Antibody Fv against a ubiquitin-protein ligase from lamiids: HC and LC mutation log

Target: ubiquitin-protein ligase from lamiids (the sequence may be only one domain of it).

Target sequence: MEIHCPNIRGIRRNGFVQPFLSSTLIKCFPSLKLLNLSDSSIGDRDLLTLVTSNSRLEYLDIMRCQSLMLYMHIIKGAHRRIAEIHYD

Starting design, HC then LC, numbered sequentially along each chain: VH: EVQLVESGGGLVQPGGSLRLSCVASGLTFSNRDVSWVRQAPGKGLEWVSAINGSDDNTYYSDSVKGRFTISRDSSMNTLYLQMDSLRVEDTAVYFCARHLTVLRPREPGVTRYLSYWGQGTLVTVSS VL: QSVVTQPPSVSAAPGQKVTISCSGGSFNSGDNFVSWYQQLPGTAPKLLIYDNPFRSSGIPDRFSGSKSGTSATLDITGLQTGDEADYYCGTTESNRGSTVFGGGTKLTVL

Co-folded model of the target and the binder:
């Protein structure tokens, strides 16, 4: 089951994720297992912070995130592989 | 809006050559896995070739290996398929497609699917 | 050589359910995940289902996929005349991005 923060739900409707939001998500929802960020404005830096800082995350959807430049082929080597990640 | 637009198809004689192009807008081919897939008239889908986003390694089906070359130009957001030594059985509509990828902490660690497709370009190989 | 097999055709009335099967010697529990593609007449294929049960963006939940052992299925409920199309299953190798497609199933909505 996907879990959305109330604040994140509002931002995601418009396709925006604020740059500092990764730290807020970690603090607001420390037990978060499922995260759908599809169609958001998340960038590579915030994505890296999110996946390396959240040890309980099991599923992450980042489909259609146009601000991802995807220097992400580096991320596979730099983070713990603790989540199933869906991207295009 | 996402669009993939193929071009370069046409009528060619056996033994001839063609170069197909696929231009993307609204999405990037840089650092992404992309494929060519073909469909002979009245037949099913056949995967032809892929280029990996992570290392630019290229892969080919046995039916085209040694005759076709996939490449991309990231500055023009364009995927290419150079087709040499064409045969009648290469007659098909050729589609470009960008992949959807799932990464897992367990095997298989990576699986790929064909999420965005162009509308295709027809290649006819006939004497 | 591994062959991915689908029935050549299926049919059902509007509002009914149809099941399209996909099987082959390349299926095993560890290395093969199944995708499903719809090709409406005269159009490019569209991804319906990936990674066995996941629906692609915008695909209604009356389309569902599953895999059990060496077999996978696509279920379509509440059939509509607009569902009349060719349906392909596909399997992928983990490192190449290649897809082995089934031969396709023509769905007729009667």
């Amino acid at each position: 089951m996907e879990i959305h923060c109330p604040n994140i739900r509002g931002i995601r409707r418009n396709g925006f994720v604020q740059p500092f939001l990764s730290s807020t998500l970690i603090k607001c929802f420390p037990s978060l297992k499922l995260l759908n960020l599809s169609d958001s404005s998340i960038g590579d830096r915030d994505l890296l912070t999110l996946v390396t800082s959240n040890s309980r995350l099991e599923y992450l959807d980042i489909m259609r995130c146009q601000s991802l430049m995807l220097y992400m082929h580096i991320i596979k080597g730099a983070h713990r592989r603790i989540a199933e990640i869906h991207y295009d | 809006e996402v669009q993939l637009v193929e071009s370069g198809g046409g009528l060619v004689q056996p033994g001839g050559s063609l170069r197909l192009s696929c231009v993307a807008s609204g999405l990037t081919f840089s650092n992404r896995d992309v494929s060519w897939v073909r469909q002979a008239p009245g037949k099913g889908l056949e995967w032809v070739s892929a280029i990996n986003g992570s290392d630019d390694n290229t892969y080919y089906s046995d039916s085209v290996k040694g005759r076709f070359t996939i490449s991309r130009d990231s500055s023009m957001n364009t995927l290419y398929l150079q087709m040499d030594s064409l045969r009648v059985e290469d007659t098909a509509v050729y589609f470009c497609a960008r992949h959807l990828t799932v990464l897992r902490p367990r095997e298989p660690g990576v699986t790929r699917y064909l999420s965005y497709w162009g509308q295709g370009t027809l290649v006819t190989v006939s004497s | 050589q591994s062959v991915v097999t689908q029935p050549p055709s299926v049919s059902a009335a509007p509002g009914q359910k149809v099941t399209i099967s996909c099987s082959g010697g390349s299926f095993n529990s560890g290395d093969n995940f199944v995708s499903w593609y719809q090709q409406l007449p005269g159009t490019a294929p569209k991804l319906l289902i990936y990674d066995n049960p996941f629906r692609s963006s915008g695909i209604p939940d009356r389309f569902s996929g599953s895999k059990s052992g060496t077999s996978a299925t696509l279920d379509i409920t509440g059939l509509q005349t607009g569902d009349e199309a060719d349906y392909y299953c596909g399997t992928t190798e983990s490192n190449r991005g290649s897809t082995v497609f089934g031969g396709g199933t023509k769905l007729t909505v009667l």

The structures and the outcomes on this page were all computed, by modelling each complex and judging its interface; nothing here was measured.

1. The first mutant carried HC N31Y + V102T, and the starting design was the incumbent. N31, in CDR-H1, made only slight contact with target M69 and L70. V102, in CDR-H3, packed against target E84 and H86. Put simply, N31Y + V102T was predicted to make the binder stick to the target less tightly, and the incumbent stayed. Y31 packed on L70 and T102 kept both of V102's neighbours. Elsewhere, HC R98 and Y116 each lost a hydrogen bond at target D88, which may have cost more than the tyrosine gained. The pair does not show which mutation was responsible.

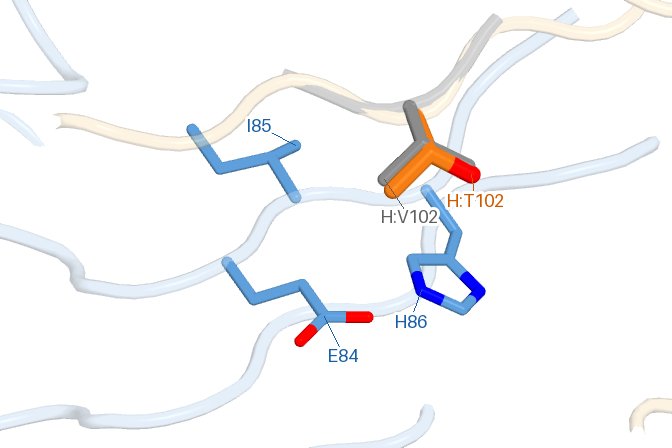
HC V102T near target E84, I85 and H86, with the old side chain in gray, the new one in orange and the target's residues in blue. Only one of the repeated predictions is pictured each time, with dashes for its possible hydrogen bonds; a bond that most other predictions lack is treated as absent in the text.

2. This mutant carried HC H99F + L100R, neighbours in CDR-H3. H99 made slight contact with target D88, while L100 packed on target M63 and D88. Assessed by prediction, the mutant outperformed the incumbent and replaced it, so F99 and R100 were carried forward. R100 formed a salt bridge with target D61, hydrogen-bonded to H86 and still packed on M63. F99 only grazed Y87 and D88. The whole pose shifted: the backbone of HC N31 now hydrogen-bonded to target Y71, and the side chain of HC R32 to the backbone of C65. Opposite charges at R100 and D61 probably helped, but the share owed to H99F is unknown.

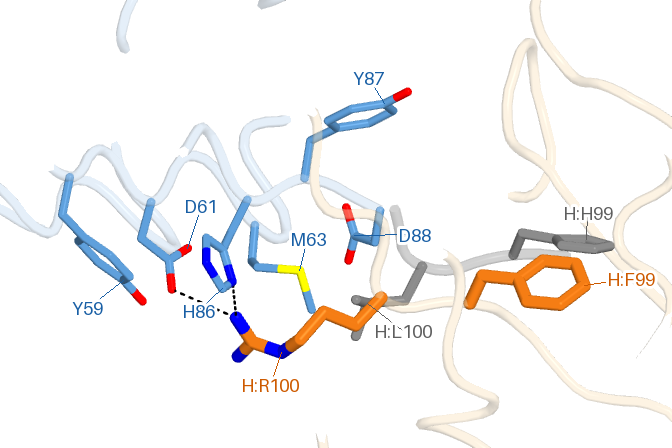
HC L100R and H99F, with target Y59, D61, M63, H86, Y87 and D88.

3. The next mutant carried HC R100K + V102T. R100 held the salt bridge to target D61, the hydrogen bond to H86 and the packing on M63; V102 packed on target E84 and H86. With these mutations made, the binder was expected to bind the target much worse, and the incumbent stayed. Neither K100 nor T102 could be placed with confidence, so there are no new contacts to read. Lysine keeps arginine's positive charge but has fewer groups for hydrogen bonding, which may have mattered here. The contacts do not settle it, and the two mutations cannot be separated.

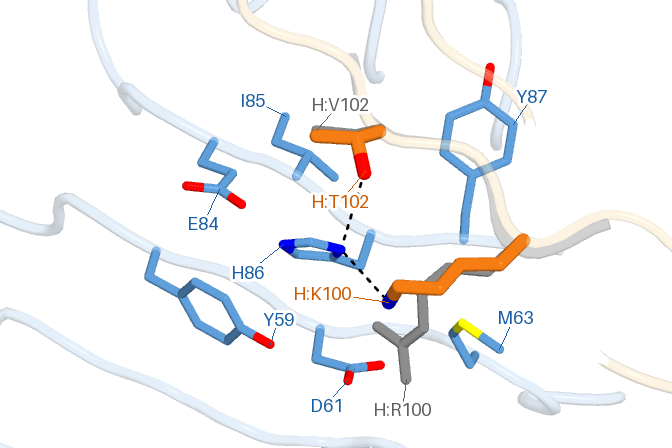
HC R100K and V102T, with target Y59, D61, M63, E84, I85, H86 and Y87.

4. This mutant carried HC N31Y alone. In the incumbent, the backbone of N31, in CDR-H1, hydrogen-bonded to target Y71. Engineered into the incumbent, N31Y was predicted to loosen binding to the target by a large margin, and it was not kept. The Y31 ring packed on target M69 and L70, and HC R32 and R98 picked up hydrogen bonds to the target's backbone. In exchange, the N31 hydrogen bond disappeared, R100 lost its hydrogen bond to H86, and HC R104 lost both its packing and its salt bridge with E84. The likely reading is that the larger aromatic side chain bought local packing at the expense of polar contacts elsewhere.

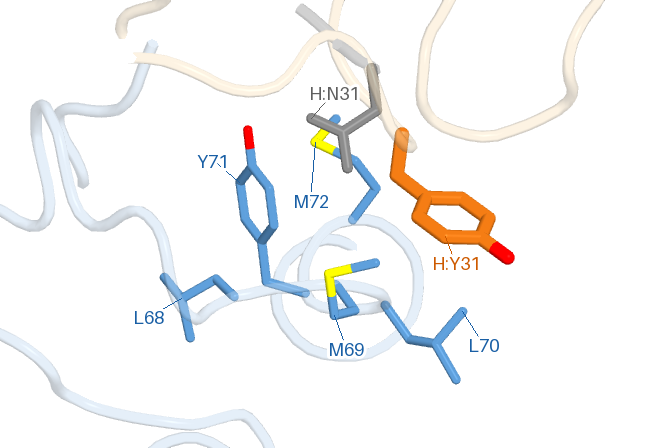
HC N31Y beside target L68, M69, L70, Y71 and M72.

5. The next mutant carried HC N31S + P105V. N31 made its backbone hydrogen bond to target Y71, and P105, in CDR-H3, packed on target A78 and I82. Entry: N31S + P105V, binder against the target, a large predicted regression from the incumbent, which stayed. S31 made only slight contact with M69, Y71 and M72. V105 packed on R80 and A83 and formed a backbone-to-backbone hydrogen bond with A83. HC R104 no longer packed on E84, and HC R106 lost its hydrogen bond to the backbone of R80. The new bond at A83 apparently did not make up for these losses, though neither mutation can be blamed alone.

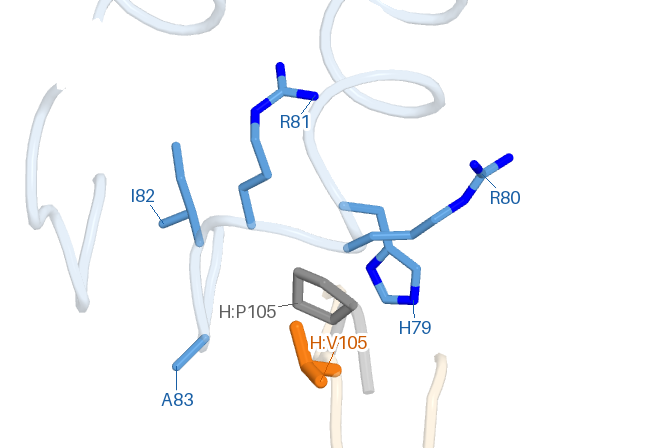
HC P105V near target H79, R80, R81, I82 and A83, with the old binder laid onto the new pose.

6. This mutant carried HC F99W + V110I, both in CDR-H3. F99 made slight contact with target Y87 and D88, and V110 with Y87. Here is what the pair did to the binder: it lowered the predicted affinity, and the incumbent stayed. W99 and I110 touched the same target residues as before, just as lightly. The contacts therefore do not explain the result. Both new side chains are larger, so crowding within the loop is one possibility.

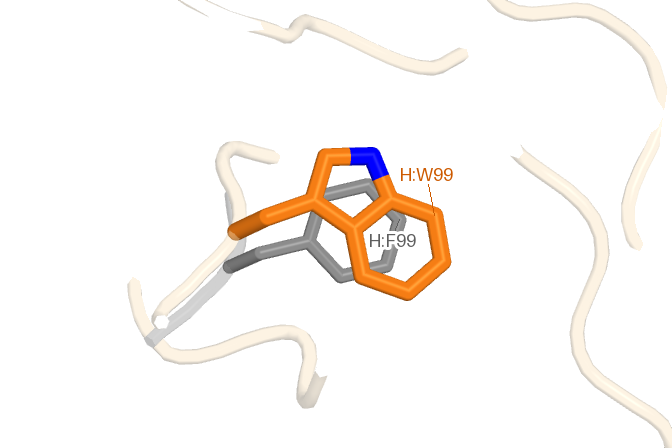
HC F99W, with no target residue close enough to be drawn.

7. The next mutant carried HC N31G alone, at the CDR-H1 position whose backbone hydrogen-bonded to target Y71. Put simply, N31G was predicted to make the binder stick to the target far less tightly, and the incumbent stayed. G31 had no confidently modelled contacts. Glycine has no side chain and gives the backbone more freedom, so the loop may have held its position less well.

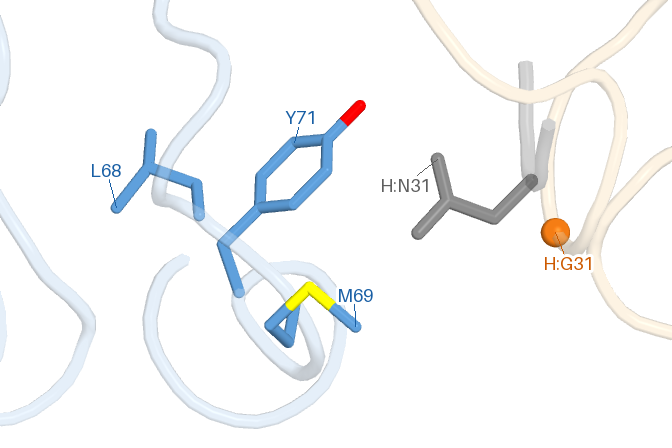
HC N31G near target L68, M69 and Y71.

8. This mutant carried HC R98K + F99V, in CDR-H3. R98 packed on target D88 and formed a salt bridge with it; F99 made slight contact with Y87 and D88. Assessed by prediction, the mutant underperformed the incumbent by a wide margin and was dropped. K98 still packed on D88, but without the salt bridge, and V99 touched its neighbours as lightly as F99 had. The N31 backbone hydrogen bond to Y71 was lost, as was the packing of HC L27 on target R64. A weaker charge pairing at D88 probably contributed, although F99V may have done harm too.

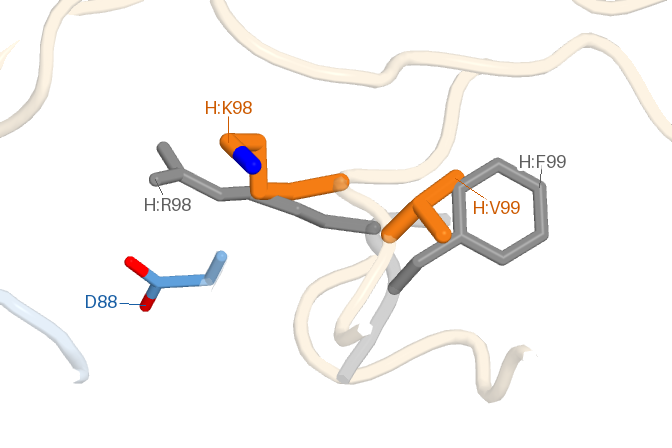
HC R98K and F99V, with target D88.

9. The next mutant carried HC T101I alone. T101, in CDR-H3, packed on target Y87 and shared a backbone-to-backbone hydrogen bond with it. With T101I made, the binder was expected to bind the target much worse, and the incumbent stayed. I101 kept both contacts with Y87. The changes were further along the loop: HC R104 no longer packed on E84, and HC P105 gave up A78 and I82 for A83. Isoleucine is bulkier and lacks threonine's hydroxyl, which may have disturbed the loop.

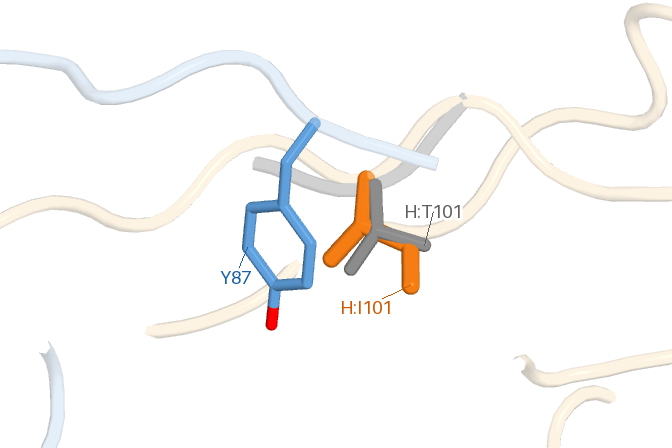
HC T101I against target Y87.

10. This mutant carried LC D51E alone. D51, in CDR-L2, sat close to target E84, and both are negatively charged. Engineered into the incumbent, D51E was predicted to loosen binding to the target by a large margin, and it was not kept. E51 remained close to E84. On the heavy chain, N31 lost its backbone hydrogen bond to Y71, R32 its hydrogen bond to the backbone of C65, and S54 its packing on M72. Glutamate has the same charge on a longer side chain, so the mutation could not be expected to relieve the repulsion.

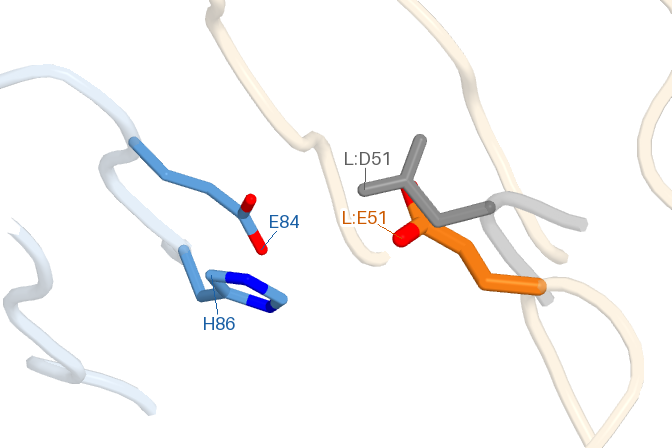
LC D51E near target E84 and H86.

11. The next mutant carried HC R104Y + Y116Q, both in CDR-H3. R104 packed on target E84 and formed a salt bridge with it. Y116 packed on target M63 and D88 and hydrogen-bonded to R64 and D88. Entry: R104Y + Y116Q, binder against the target, a large predicted regression from the incumbent, which stayed. Neither new side chain was placed with confidence. Tyrosine cannot replace arginine's positive charge beside E84, and glutamine has no ring to pack on M63, so either loss could have contributed.

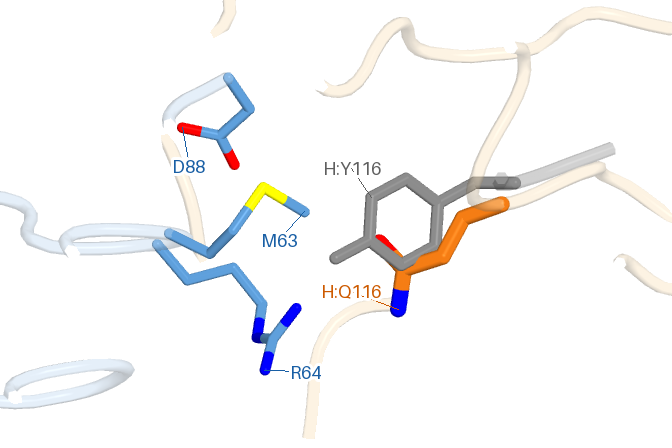
HC Y116Q near target M63, R64 and D88.

12. This mutant carried HC R104S + LC F54Y. R104 held its packing and salt bridge with target E84, while F54, in CDR-L2, made only slight contact with the same glutamate. Here is what the pair did to the binder: it lowered the predicted affinity sharply, and the incumbent stayed. Neither S104 nor Y54 had a confidently modelled position. Serine is short and uncharged, so the loss of the charge pairing at E84 is a plausible cause, with the part played by F54Y left open.

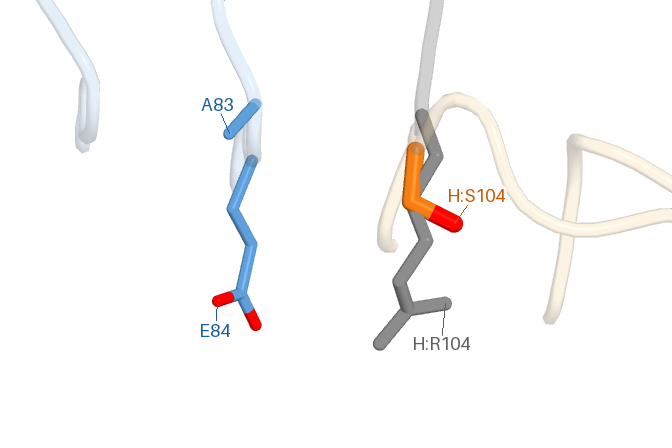
HC R104S near target A83 and E84.

13. The next mutant carried LC F54R alone, at the CDR-L2 position that made slight contact with target E84. Put simply, F54R was predicted to make the binder stick to the target more tightly, and this mutant became the incumbent. R54 formed a salt bridge with E84 and a hydrogen bond to H86. A positive side chain probably suits this acidic spot better than a phenylalanine that hardly used it. As the only mutation made, F54R accounts for the predicted gain.

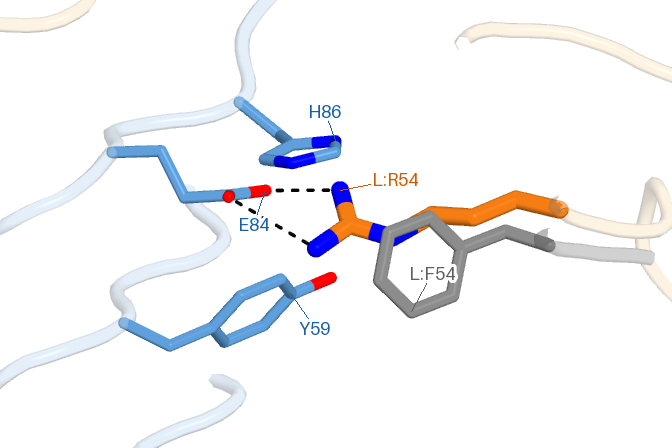
LC F54R beside target Y59, E84 and H86.

14. This mutant carried HC S54Y + V102T. S54, in CDR-H2, packed on target M72, and V102, in CDR-H3, packed on H86. Assessed by prediction, the mutant underperformed the incumbent by a wide margin and was dropped. Y54 packed on M72 and H73, while T102 packed on E84 and H86 and hydrogen-bonded to H86. Two salt bridges were lost, HC R32 with D88 and HC R100 with D61. Those charge pairings probably mattered more than the added local contacts, but the pair leaves each mutation's share unclear.

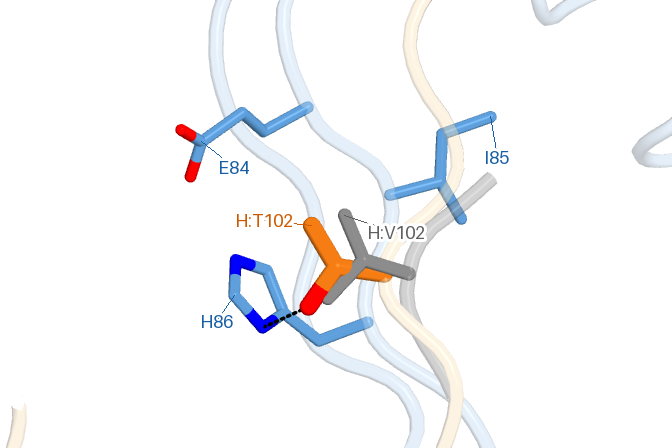
HC V102T near target E84, I85 and H86, in the mutant that also carried S54Y.

15. The next mutant carried HC F99I alone. F99, in CDR-H3, made slight contact with target Y87 and D88. With F99I made, the binder was expected to bind the target much worse, and the incumbent stayed. I99 touched the same two residues just as lightly. HC P105 lost its packing on I82, and HC Y116 its packing on M63. Since F99 hardly met the target, its aromatic ring may have served mainly to support the loop.

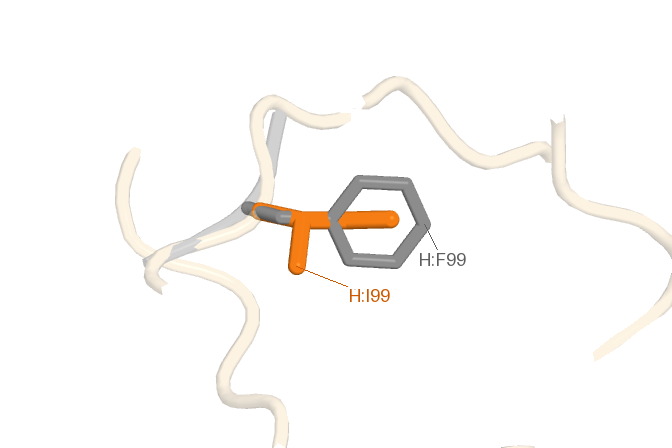
HC F99I, with no target residue close enough to be drawn.

16. This mutant carried HC T101R + V110I. T101 packed on target Y87 and paired with its backbone, and V110 made slight contact with Y87. Engineered into the incumbent, the two mutations were predicted to loosen binding to the target, and they were not kept. R101 preserved both Y87 contacts and added hydrogen bonds to Y71 and to the backbone of D88. I110 still touched Y87 lightly. The modelled contacts grew in number, so they do not explain the result.

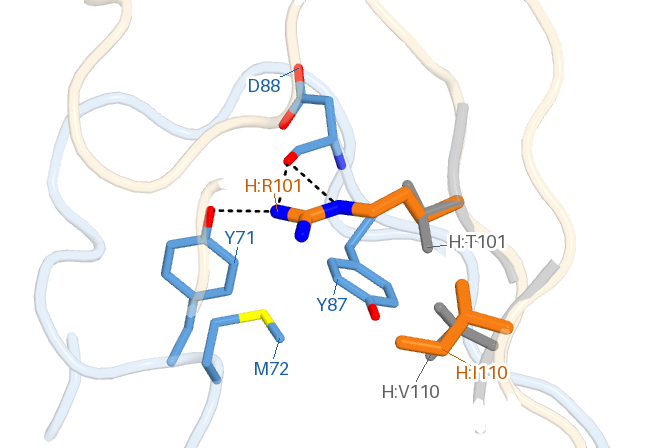
HC T101R and V110I, with target Y71, M72, Y87 and D88.

17. The next mutant carried HC V102T alone, at the CDR-H3 position that packed on target H86. Entry: V102T, binder against the target, a predicted regression from the incumbent, which stayed. T102 packed on E84 and H86 and hydrogen-bonded to H86. Even so, the salt bridges of R32 with D88 and R100 with D61 were lost, along with the N31 backbone hydrogen bond to Y71. The threonine's polar contact probably did not repay those losses.

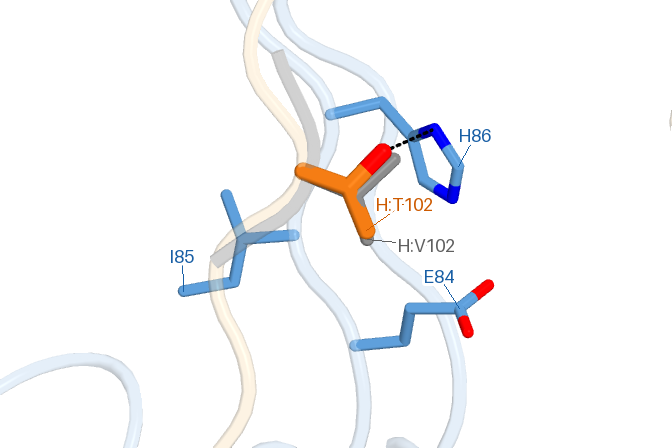
HC V102T on its own, near target E84, I85 and H86.

18. This mutant carried HC L103F alone. L103, in CDR-H3, packed on target I75 and shared a backbone-to-backbone hydrogen bond with I85. Here is what L103F did to the binder: it kept the predicted affinity about the same, and the incumbent stayed. F103 packed on I75 and K76 and kept the bond to I85. Both side chains are hydrophobic, which probably explains why the exchange was tolerated.

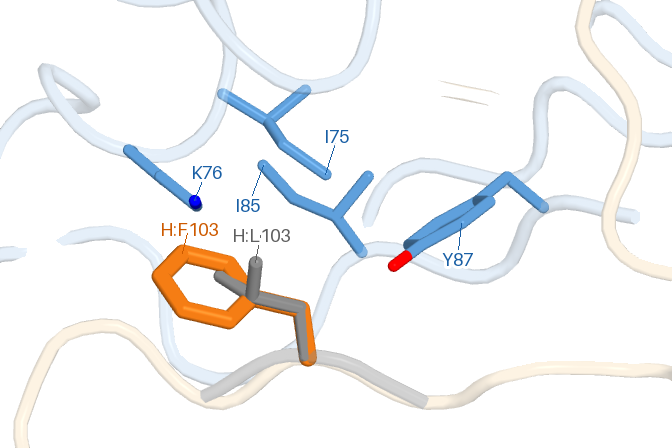
HC L103F near target I75, K76, I85 and Y87.

The best design was therefore the start plus HC H99F + L100R and LC F54R. It was predicted to be far better than the start, with moderate confidence in its interface.

Final design, HC then LC: VH: EVQLVESGGGLVQPGGSLRLSCVASGLTFSNRDVSWVRQAPGKGLEWVSAINGSDDNTYYSDSVKGRFTISRDSSMNTLYLQMDSLRVEDTAVYFCARFRTVLRPREPGVTRYLSYWGQGTLVTVSS VL: QSVVTQPPSVSAAPGQKVTISCSGGSFNSGDNFVSWYQQLPGTAPKLLIYDNPRRSSGIPDRFSGSKSGTSATLDITGLQTGDEADYYCGTTESNRGSTVFGGGTKLTVL

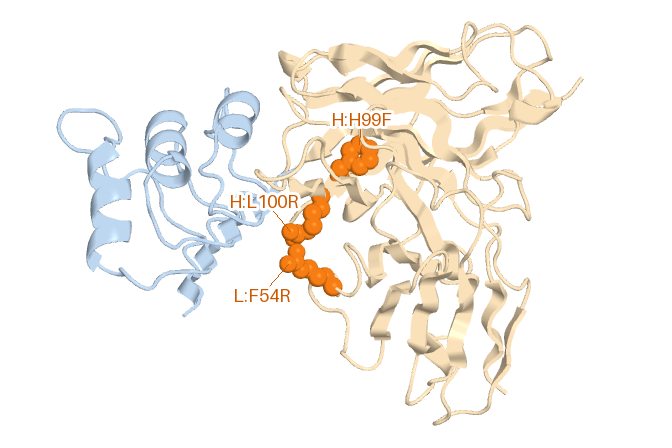
The whole final complex, with the target in pale blue, the binder in pale orange and the side chains that differ from the start as orange spheres.

What this target wants from a binder

The predictions favor arginines facing the target's acidic residues: HC R100 at D61, HC R98 and R32 at D88, and HC R104 and LC R54 at E84. LC F54R is the clearest case, having been tested alone. Lysine at HC 98 or 100, and tyrosine or serine at HC 104, appeared only in losing pairs, so the case for arginine there is likely but not isolated.

The middle of CDR-H3 lies along the target strand from E84 to Y87. The predictions favor keeping T101 and V102, since T101I and V102T each lost when made alone. At 103 a hydrophobic side chain is wanted, and leucine and phenylalanine did about equally well. F99 is worth keeping although it hardly meets the target: isoleucine alone was much worse, and tryptophan and valine lost in pairs. P105 and Y116 are best left alone, on weaker evidence from pairs.

In CDR-H1, N31 is best kept for its backbone hydrogen bond to Y71, as tyrosine and glycine each did much worse alone. LC D51 looks poorly placed beside E84, yet lengthening it to glutamate was much worse, and no neutral or positive residue was tried.

The main thing to avoid is trading these charge pairings for extra local contacts. Several mutants gained packing or a hydrogen bond where they were changed and were still predicted to bind less well.